A two-helix minibinder for the molybdopterin synthase sulfur carrier subunit

An isoleucine just ahead of a pair of glycines was the most distinctive residue of this site, offering a hydrophobic side chain from a loop near the end of the chain. Beside it lay a strand surface bearing an arginine and a tyrosine, flanked by an acidic loop and a helix. The target was the molybdopterin synthase sulfur carrier subunit from Bacteroidota.

Target sequence: MPTLIIPTPLRKFTDSQGTFSAPADTVKSLLASLAEAHPGLKPHLFEDSGALRSFIRVYVGDEDIHALQGEDTPLDGRDDVSIIPAIAGGVGRSIL

Starting binder, 64 residues: SKREVRRLKKKVLMLLAEMLDEVEEFFKRNGLSEEAYEEVLKVFETAEERIIEVFERLLRRAED

Predicted starting complex, target first:
């Protein structure tokens, strides 16, 4: 199962857990599983439309998914996925 | 190498977000002014933007 690394500012919404693992074949399905497991995190990751918020960066390994296939980027059981909130664009207020 | 530069960029961005979170929590815990926090936030936003610009320049010049 791929492993999602939760940034410290968001761990208050994941029962202080720093990682999350679930069966997922894409970044999109992994993020959806995270939000189902931790509903309080959902508004901090997604807009009402279901799109990721513009200040949420997602990495597979050391590559930003914008350089890959975006949310459709395929995952295998050895991939590490990281969420890194951008500061520019108001993330500091959203974390509050 | 380009891979090492990407790794460092990711790490720096993670650390900036963590540092700002710690500052925010301190302000909340101690009842410090939101206006003062916003001044710190603006410094962090500027630093993040400038750091990204430097790393993107380094990655454009690197050819792995």
């Amino acid at each position: 199962m791929p492993t999602l690394i939760i940034p410290t500012p968001l761990r208050k919404f994941t029962d202080s857990q720093g990682t999350f693992s679930a069966p997922a074949d894409t970044v999109k399905s992994l993020l959806a599983s995270l939000a189902e497991a931790h509903p309080g995190l959902k508004p901090h990751l997604f807009e009402d439309s279901g799109a990721l918020r513009s200040f949420i960066r997602v990495y597979v390994g050391d590559e930003d998914i914008h350089a890959l296939q975006g949310e459709d980027t395929p995952l295998d059981g050895r991939d590490d996925v990281s969420i890194i909130p951008a500061i520019a664009g108001g993330v500091g207020r959203s974390i509050l | 190498s380009k891979r090492e530069v990407r790794r460092l960029k990711k790490k720096v961005l993670m650390l900036l977000a963590e540092m700002l979170d710690e500052v925010e929590e301190f302000f909340k815990r101690n009842g410090l002014s939101e206006e003062a926090y916003e001044e710190v936030l603006k410094v962090f936003e500027t630093a993040e933007e400038r750091i990204i610009e430097v790393f993107e320049r380094l990655l454009r010049r690197a050819e792995d």

Every structure here was predicted, and every outcome was computed from the modelled interface rather than measured. Each round made replacements in the template, the best design up to that point.

Round 1 introduced A17R/E18Q/E48L. In the binder's first helix, Ala17 grazed target Pro9, Pro85 and Ile87, and Glu18 rested on target Thr8. In its second helix, Glu48 formed a salt bridge with target Arg57 and hydrogen bonds to the backbone of target Ile87 and Ala88. The combination was predicted to be strongly deleterious. No reliable binding arrangement emerged, perhaps because leucine could supply none of the glutamate's polar bonds, although the other replacements may have contributed.

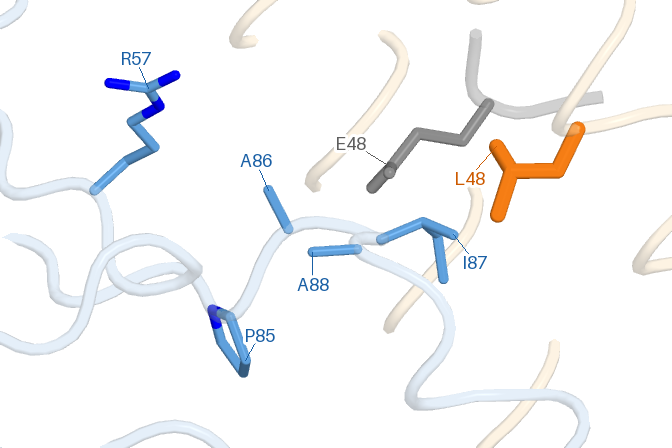
Binder E48L beside target Arg57, Ile87 and Ala88, with the old side chain in gray, the new one in orange and target residues in blue. In every panel, a dashed line is a polar contact in that particular model; the text goes by what most predictions agree on, which may be fewer bonds.

Round 2 tried R6N/K28I in the first helix, where binder Arg6 made a salt bridge with target Glu63 and binder Lys28 brushed target Leu96. The pair was predicted to be deleterious. Binder Asn6 offered Glu63 only a hydrogen bond, and Ile28 found no lasting partner. Removing a positive charge opposite the acidic loop was a plausible cost.

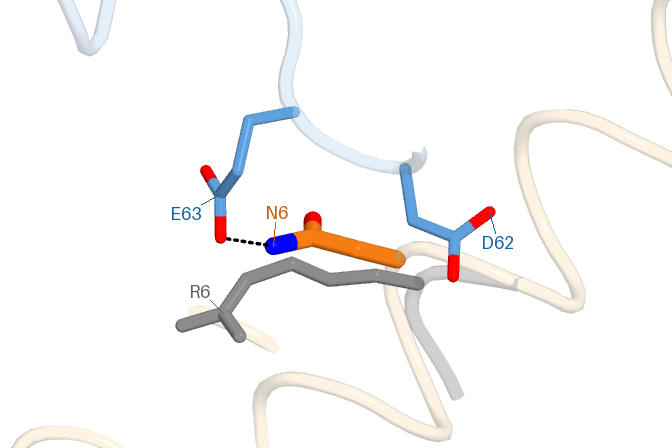
Binder R6N with target Asp62 and Glu63.

Round 3 combined R6K/K10I/L41R. Binder Arg6 paired with target Glu63, while binder Lys10 lay across target Tyr59 and Ile84, bonding to Asp62 and the Gly61 backbone. Binder Leu41, in the second helix, skimmed the target's tail. These replacements were predicted to be deleterious. Binder Lys6 kept the salt bridge and Arg41 reached target Gly92. Binder Ile10 still met Tyr59 but lost lysine's polar bonds, the likeliest source of the decline.

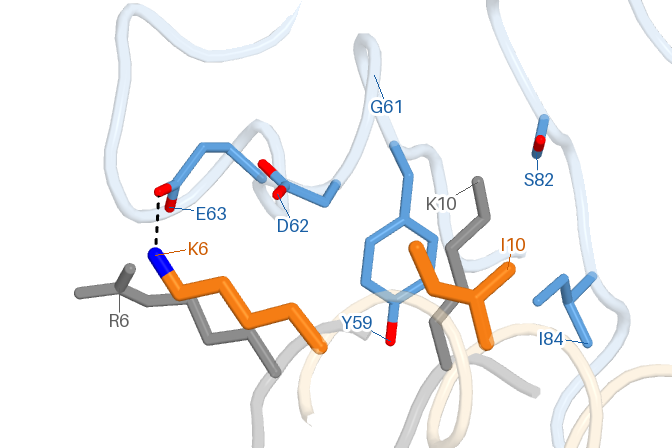
Binder K10I and R6K with target Tyr59, Gly61, Asp62, Glu63 and Ile84.

Round 4 made L13I/E18D/E24F, at first-helix positions that touched target Arg57, Thr8 and Leu96, respectively. The predicted effect was neutral, so the template stayed. Binder Ile13 lay against target Tyr59 and Ile84, binder Asp18 hydrogen-bonded to Thr8, and the phenylalanine made no consistent contact. Binder Asp21 also lost its salt bridge to target Lys12, so gains and losses may have cancelled.

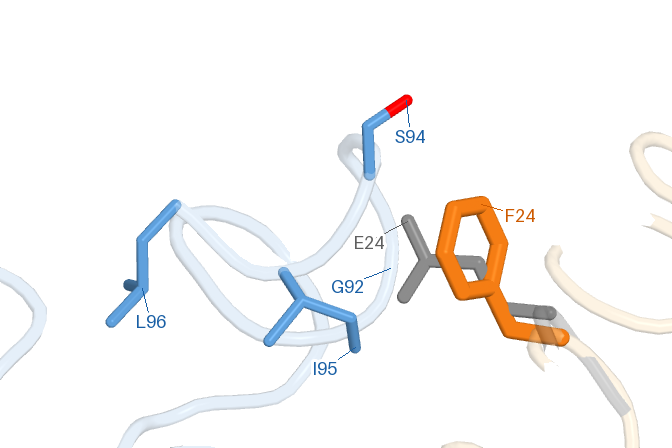
Binder E24F with target Ser94, Ile95 and Leu96.

In round 5, K10R/E18Q/E48N replaced the binder's lysine at target Asp62 and its glutamates at target Thr8 and Arg57. This was predicted to be strongly deleterious. The binder could not be placed with confidence. Asparagine, shorter than glutamate and uncharged, probably could not link Arg57 to the tail backbone, though its effect was not isolated.

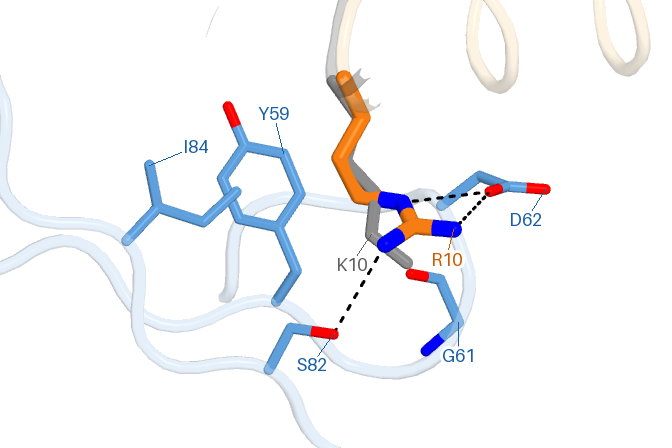
Binder K10R with target Tyr59, Gly61, Asp62 and Ile84.

Round 6 tested E18Y/L41I. Binder Glu18 sat against target Thr8, and binder Leu41 lightly touched target Ile87, Gly92 and Arg93. The prediction was deleterious. Binder Tyr18 spread over target Pro7, Thr8 and Pro9, Ile41 only grazed target Ile87, and binder Leu13 left target Arg57. The bulky ring may have shifted the helix, but the contacts gave no clear explanation.

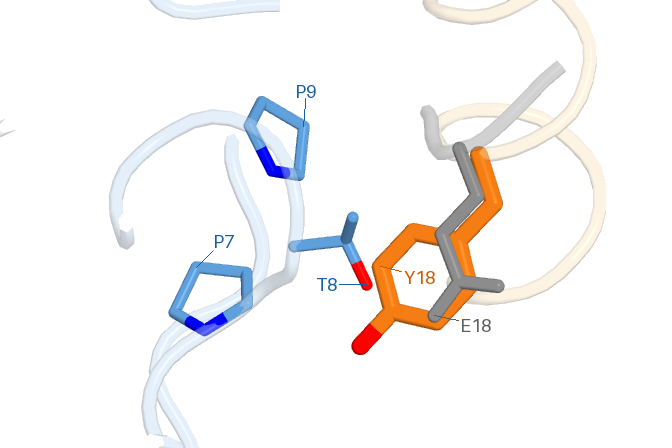
Binder E18Y with target Pro7, Thr8 and Pro9.

Round 7 brought K10R/E45N/E48Q. Binder Lys10 engaged the acidic loop, Glu45 leaned on target Ile87 and Ala88, and binder Glu48 joined target Arg57 to the tail. The set was predicted to be strongly deleterious, and it yielded no dependable complex. Glutamine preserves glutamate's length, so the missing charge at binder position 48 was a reasonable suspect among the three changes.

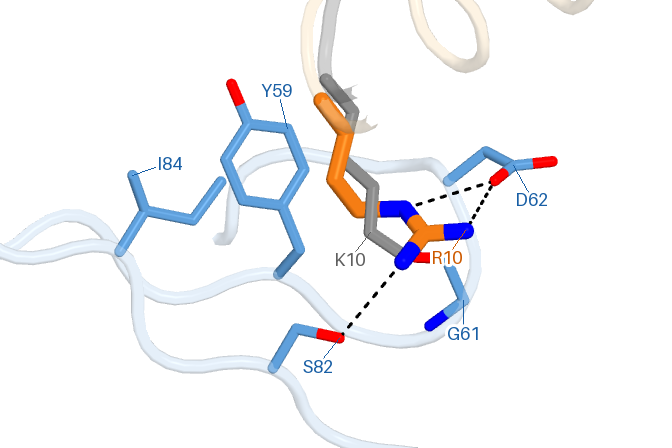
Binder K10R with target Tyr59, Asp62, Ser82 and Ile84.

Round 8 applied R6K/E38M to binder residues that formed salt bridges, Arg6 with target Glu63 and second-helix Glu38 with target Arg93. The pair was predicted to be beneficial and became the template. Binder Lys6 retained its bridge, Met38 had no regular partner, and binder Glu45 gained a hydrogen bond to the backbone of target Gly89. Releasing Arg93 may have let the tail settle differently, but neither replacement could be credited alone.

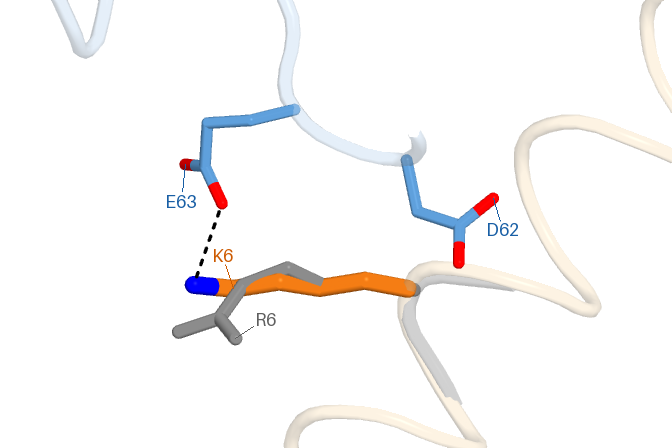
Binder R6K with target Asp62 and Glu63.

Round 9 introduced D21Y/L41K/F44L. Binder Asp21 touched Pro9 and paired with Lys12 on the target's helix, while binder Phe44 and, more faintly, Leu41 met target Ile87. Predicted to be beneficial, all three were carried forward. Binder Tyr21 covered target Thr8 and Pro9, Leu44 stayed on Ile87, and binder Lys41 skimmed the tail. An aromatic ring suits a proline surface, which may have helped offset the loss of salt bridges to Lys12 and of some hydrogen bonds to the tail.

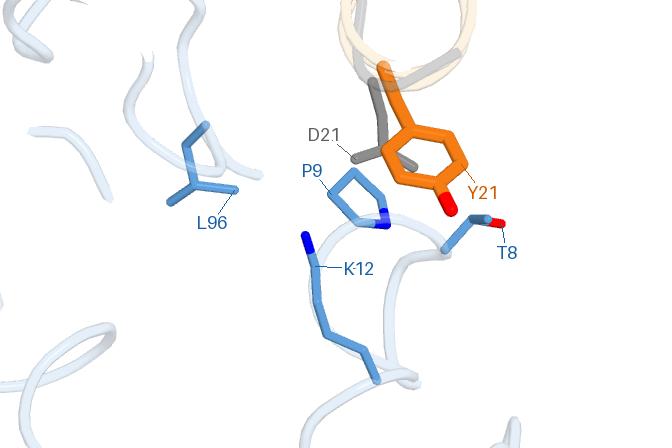
Binder D21Y with target Thr8, Pro9 and Lys12.

Round 10 tried L16R/Y21M in the first helix. Binder Leu16 made only glancing contact with target Ile87, whereas Tyr21 lay on target Thr8 and Pro9. The outcome was predicted to be strongly deleterious. With no trustworthy complex to inspect, the cause remained open: arginine may have disturbed the packing between the binder's helices, or methionine may have been a poor substitute for the ring.

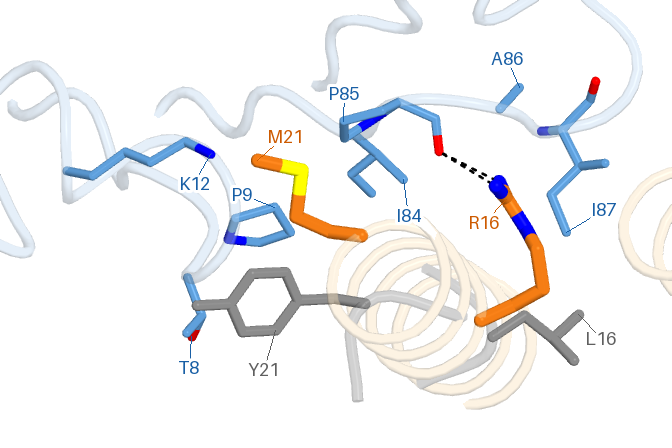
Binder L16R and Y21M with target Thr8, Pro9 and Ile87.

Round 11 made E18D/K28N/E48V. Binder Glu18 hydrogen-bonded to target Thr8, binder Lys28 sat near the like-charged target Lys12, and binder Glu48 held target Arg57 and the Ile87 backbone. Together they were predicted to be strongly deleterious. The binder's placement became uncertain, as it had whenever Glu48 was replaced, suggesting that valine's inability to make those bonds mattered most.

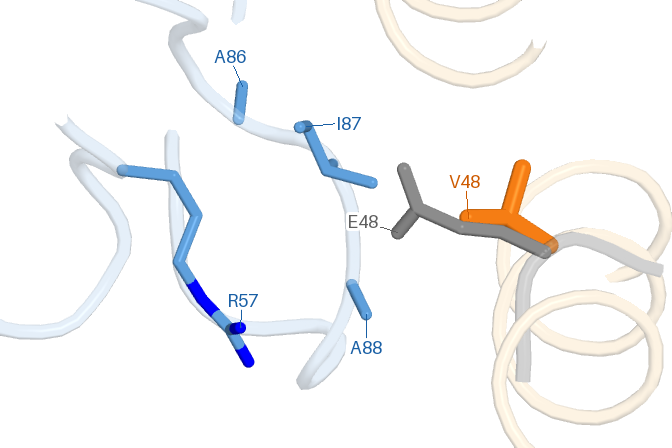
Binder E48V with target Arg57, Ala86, Ile87 and Ala88.

Round 12 tested L32W/S33Q/E45D. Leu32 and Ser33, in the binder's connecting loop, had no persistent contact with the target, and binder Glu45 rested on target Ile87 and Ala88. The set was predicted to be neutral and was not kept. Binder Trp32 reached target Arg93 as binder Glu34 left it, Gln33 stayed free, and Asp45 kept the glutamate's partners. One peripheral contact seemed largely to have replaced another.

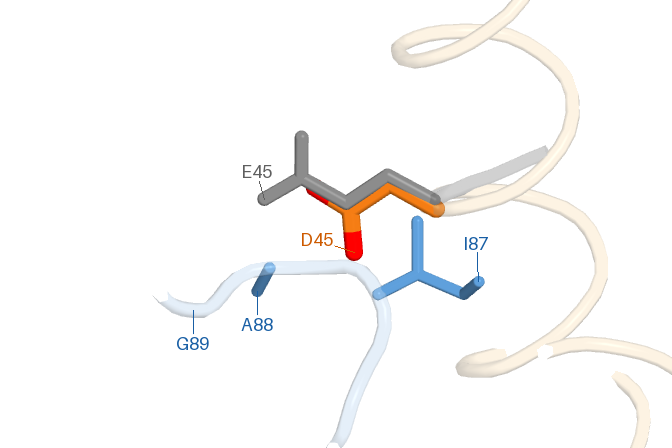
Binder E45D with target Ile87, Ala88 and Gly89.

Round 13 combined R7K/A17R/M38I. Binder Arg7 formed a salt bridge with target Asp62, binder Ala17 just reached target Pro9 and Pro85, and binder Met38 by then touched target Gly92. The predicted effect was deleterious. Lys7 stayed against Asp62 without the bridge, Arg17 pressed on both prolines, and Ile38 lost contact. Binder Leu13 and Glu18 lost packing too, so the large arginine may have wedged the first helix away.

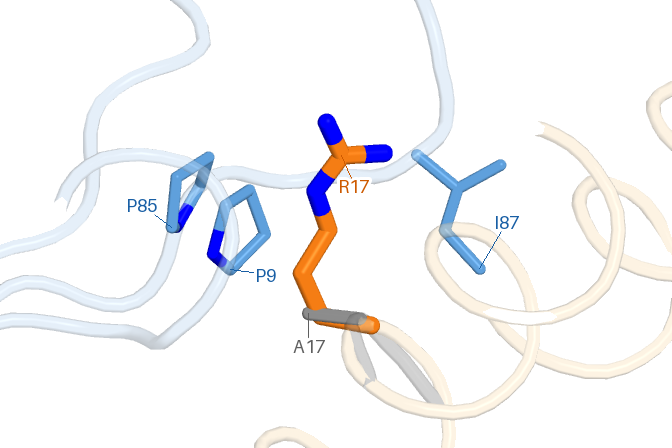
Binder A17R with target Pro9, Pro85 and Ile87.

Round 14 introduced M14I/Y37F/E45K. Binder Met14 sat on target Ile84, binder Tyr37 brushed target Gly92 and Arg93, and binder Glu45 met target Ile87 and Ala88. The combination was predicted to be beneficial and became the template. Ile14 kept the hydrophobic contact, Phe37 made none, and Lys45 extended along the tail to target Gly89. Binder Lys41 took over from Leu44 against Ile87. A closer fit of the long lysine chains to the tail was one possible reason, though the three replacements were not separated.

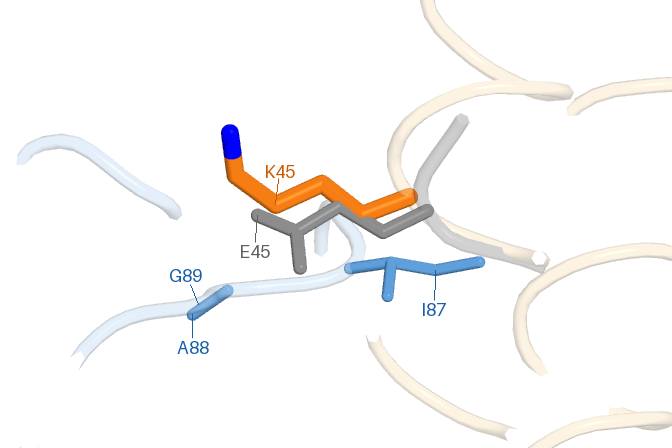
Binder E45K with target Ile87, Ala88 and Gly89.

Round 15 tried R3K/E18D/F37Y. Of these binder residues only Glu18 engaged the target, through packing and a hydrogen bond at Thr8. The result was predicted to be neutral, leaving the template unchanged. Binder Lys3 remained free, Asp18 kept the hydrogen bond without the packing, and Tyr37 touched target Arg93. The shorter acid appeared sufficient.

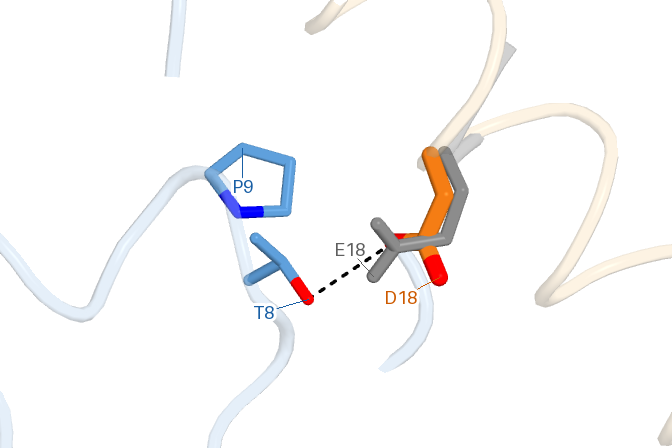
Binder E18D with target Thr8 and Pro9.

In round 16, F37Y/T46S altered two second-helix residues that lacked stable target contacts. This was predicted to be neutral, and the template stood. Binder Tyr37 hydrogen-bonded to the backbone of target Leu96, while Ser46 stayed unengaged. The tyrosine's changing partners suggested a mobile tail end where contacts added little.

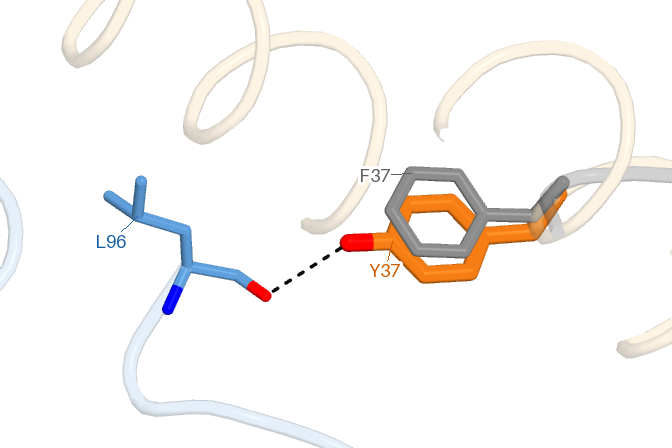
Binder F37Y with target Leu96.

Round 17 made E18D/E39A, with binder Glu18 bonded to target Thr8 and binder Glu39 lacking a target partner. The pair was predicted to be neutral and was set aside. Asp18 again preserved the hydrogen bond and Ala39 made no contact, which probably left the interface much as before.

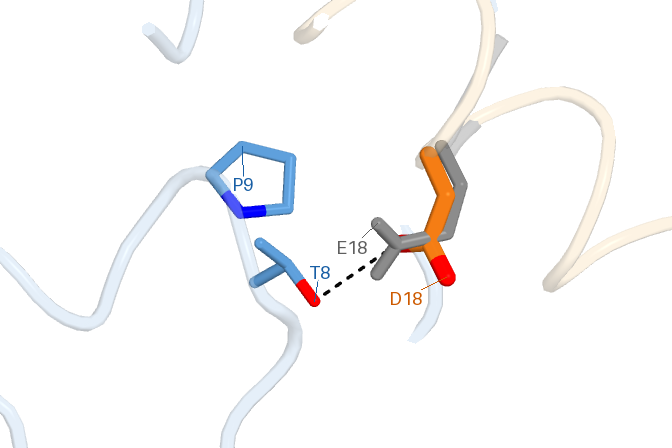
Binder E18D beside target Thr8 and Pro9.

Round 18 tested E18D/I52E/E56D. Binder Glu18 met target Thr8, binder Ile52 grazed target Arg57, and binder Glu56 had no target partner. The predicted effect was neutral, so the template was retained. Asp18 kept its hydrogen bond, Asp56 stayed free, and Glu52 formed a salt bridge with Arg57. That bridge may have been redundant, since binder Glu48 already paired with the same arginine.

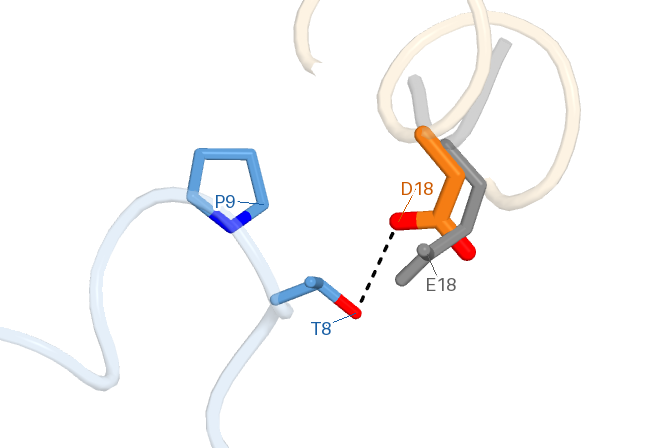
Binder E18D near target Thr8 and Pro9.

The best design was the template from round 14, carrying R6K/M14I/D21Y/Y37F/E38M/L41K/F44L/E45K. Together these replacements were predicted to be strongly beneficial relative to the start, and the interface was modelled with confidence.

Final binder: SKREVKRLKKKVLILLAEMLYEVEEFFKRNGLSEEAFMEVKKVLKTAEERIIEVFERLLRRAED

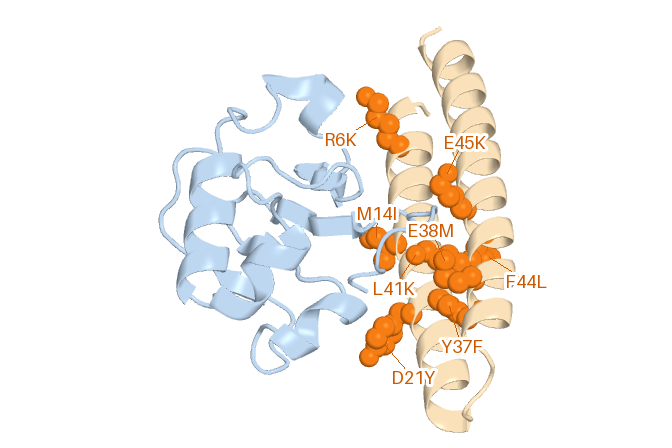
The whole final complex, with the target in pale blue, the binder in pale orange and side chains that differ from the start as orange spheres.

Above all, the predictions favored a glutamate at binder position 48, linking target Arg57 to the Ile87 backbone. Every design without it fared far worse, although it was never replaced alone. They also favored positive charges facing target Asp62 and Glu63, supplied by binder Lys6, Arg7 and Lys10, with Lys10 also lying across target Tyr59 and Ile84. Hydrophobic binder residues at 13, 14 and 20 covered target Arg57, Ile84 and Ile87. The preferred combination further placed binder Tyr21 over target Thr8 and Pro9 and binder Lys41 and Lys45 along the tail, while either acid served at binder position 18.

The predictions disfavored designs that removed the charge at binder position 6, 10 or 48, put arginine at 16 or 17, put tyrosine at 18 or gave up the ring at 21, all judged alongside other replacements. Extra contacts with the far end of the target's tail, or another acid at target Arg57, brought no predicted gain.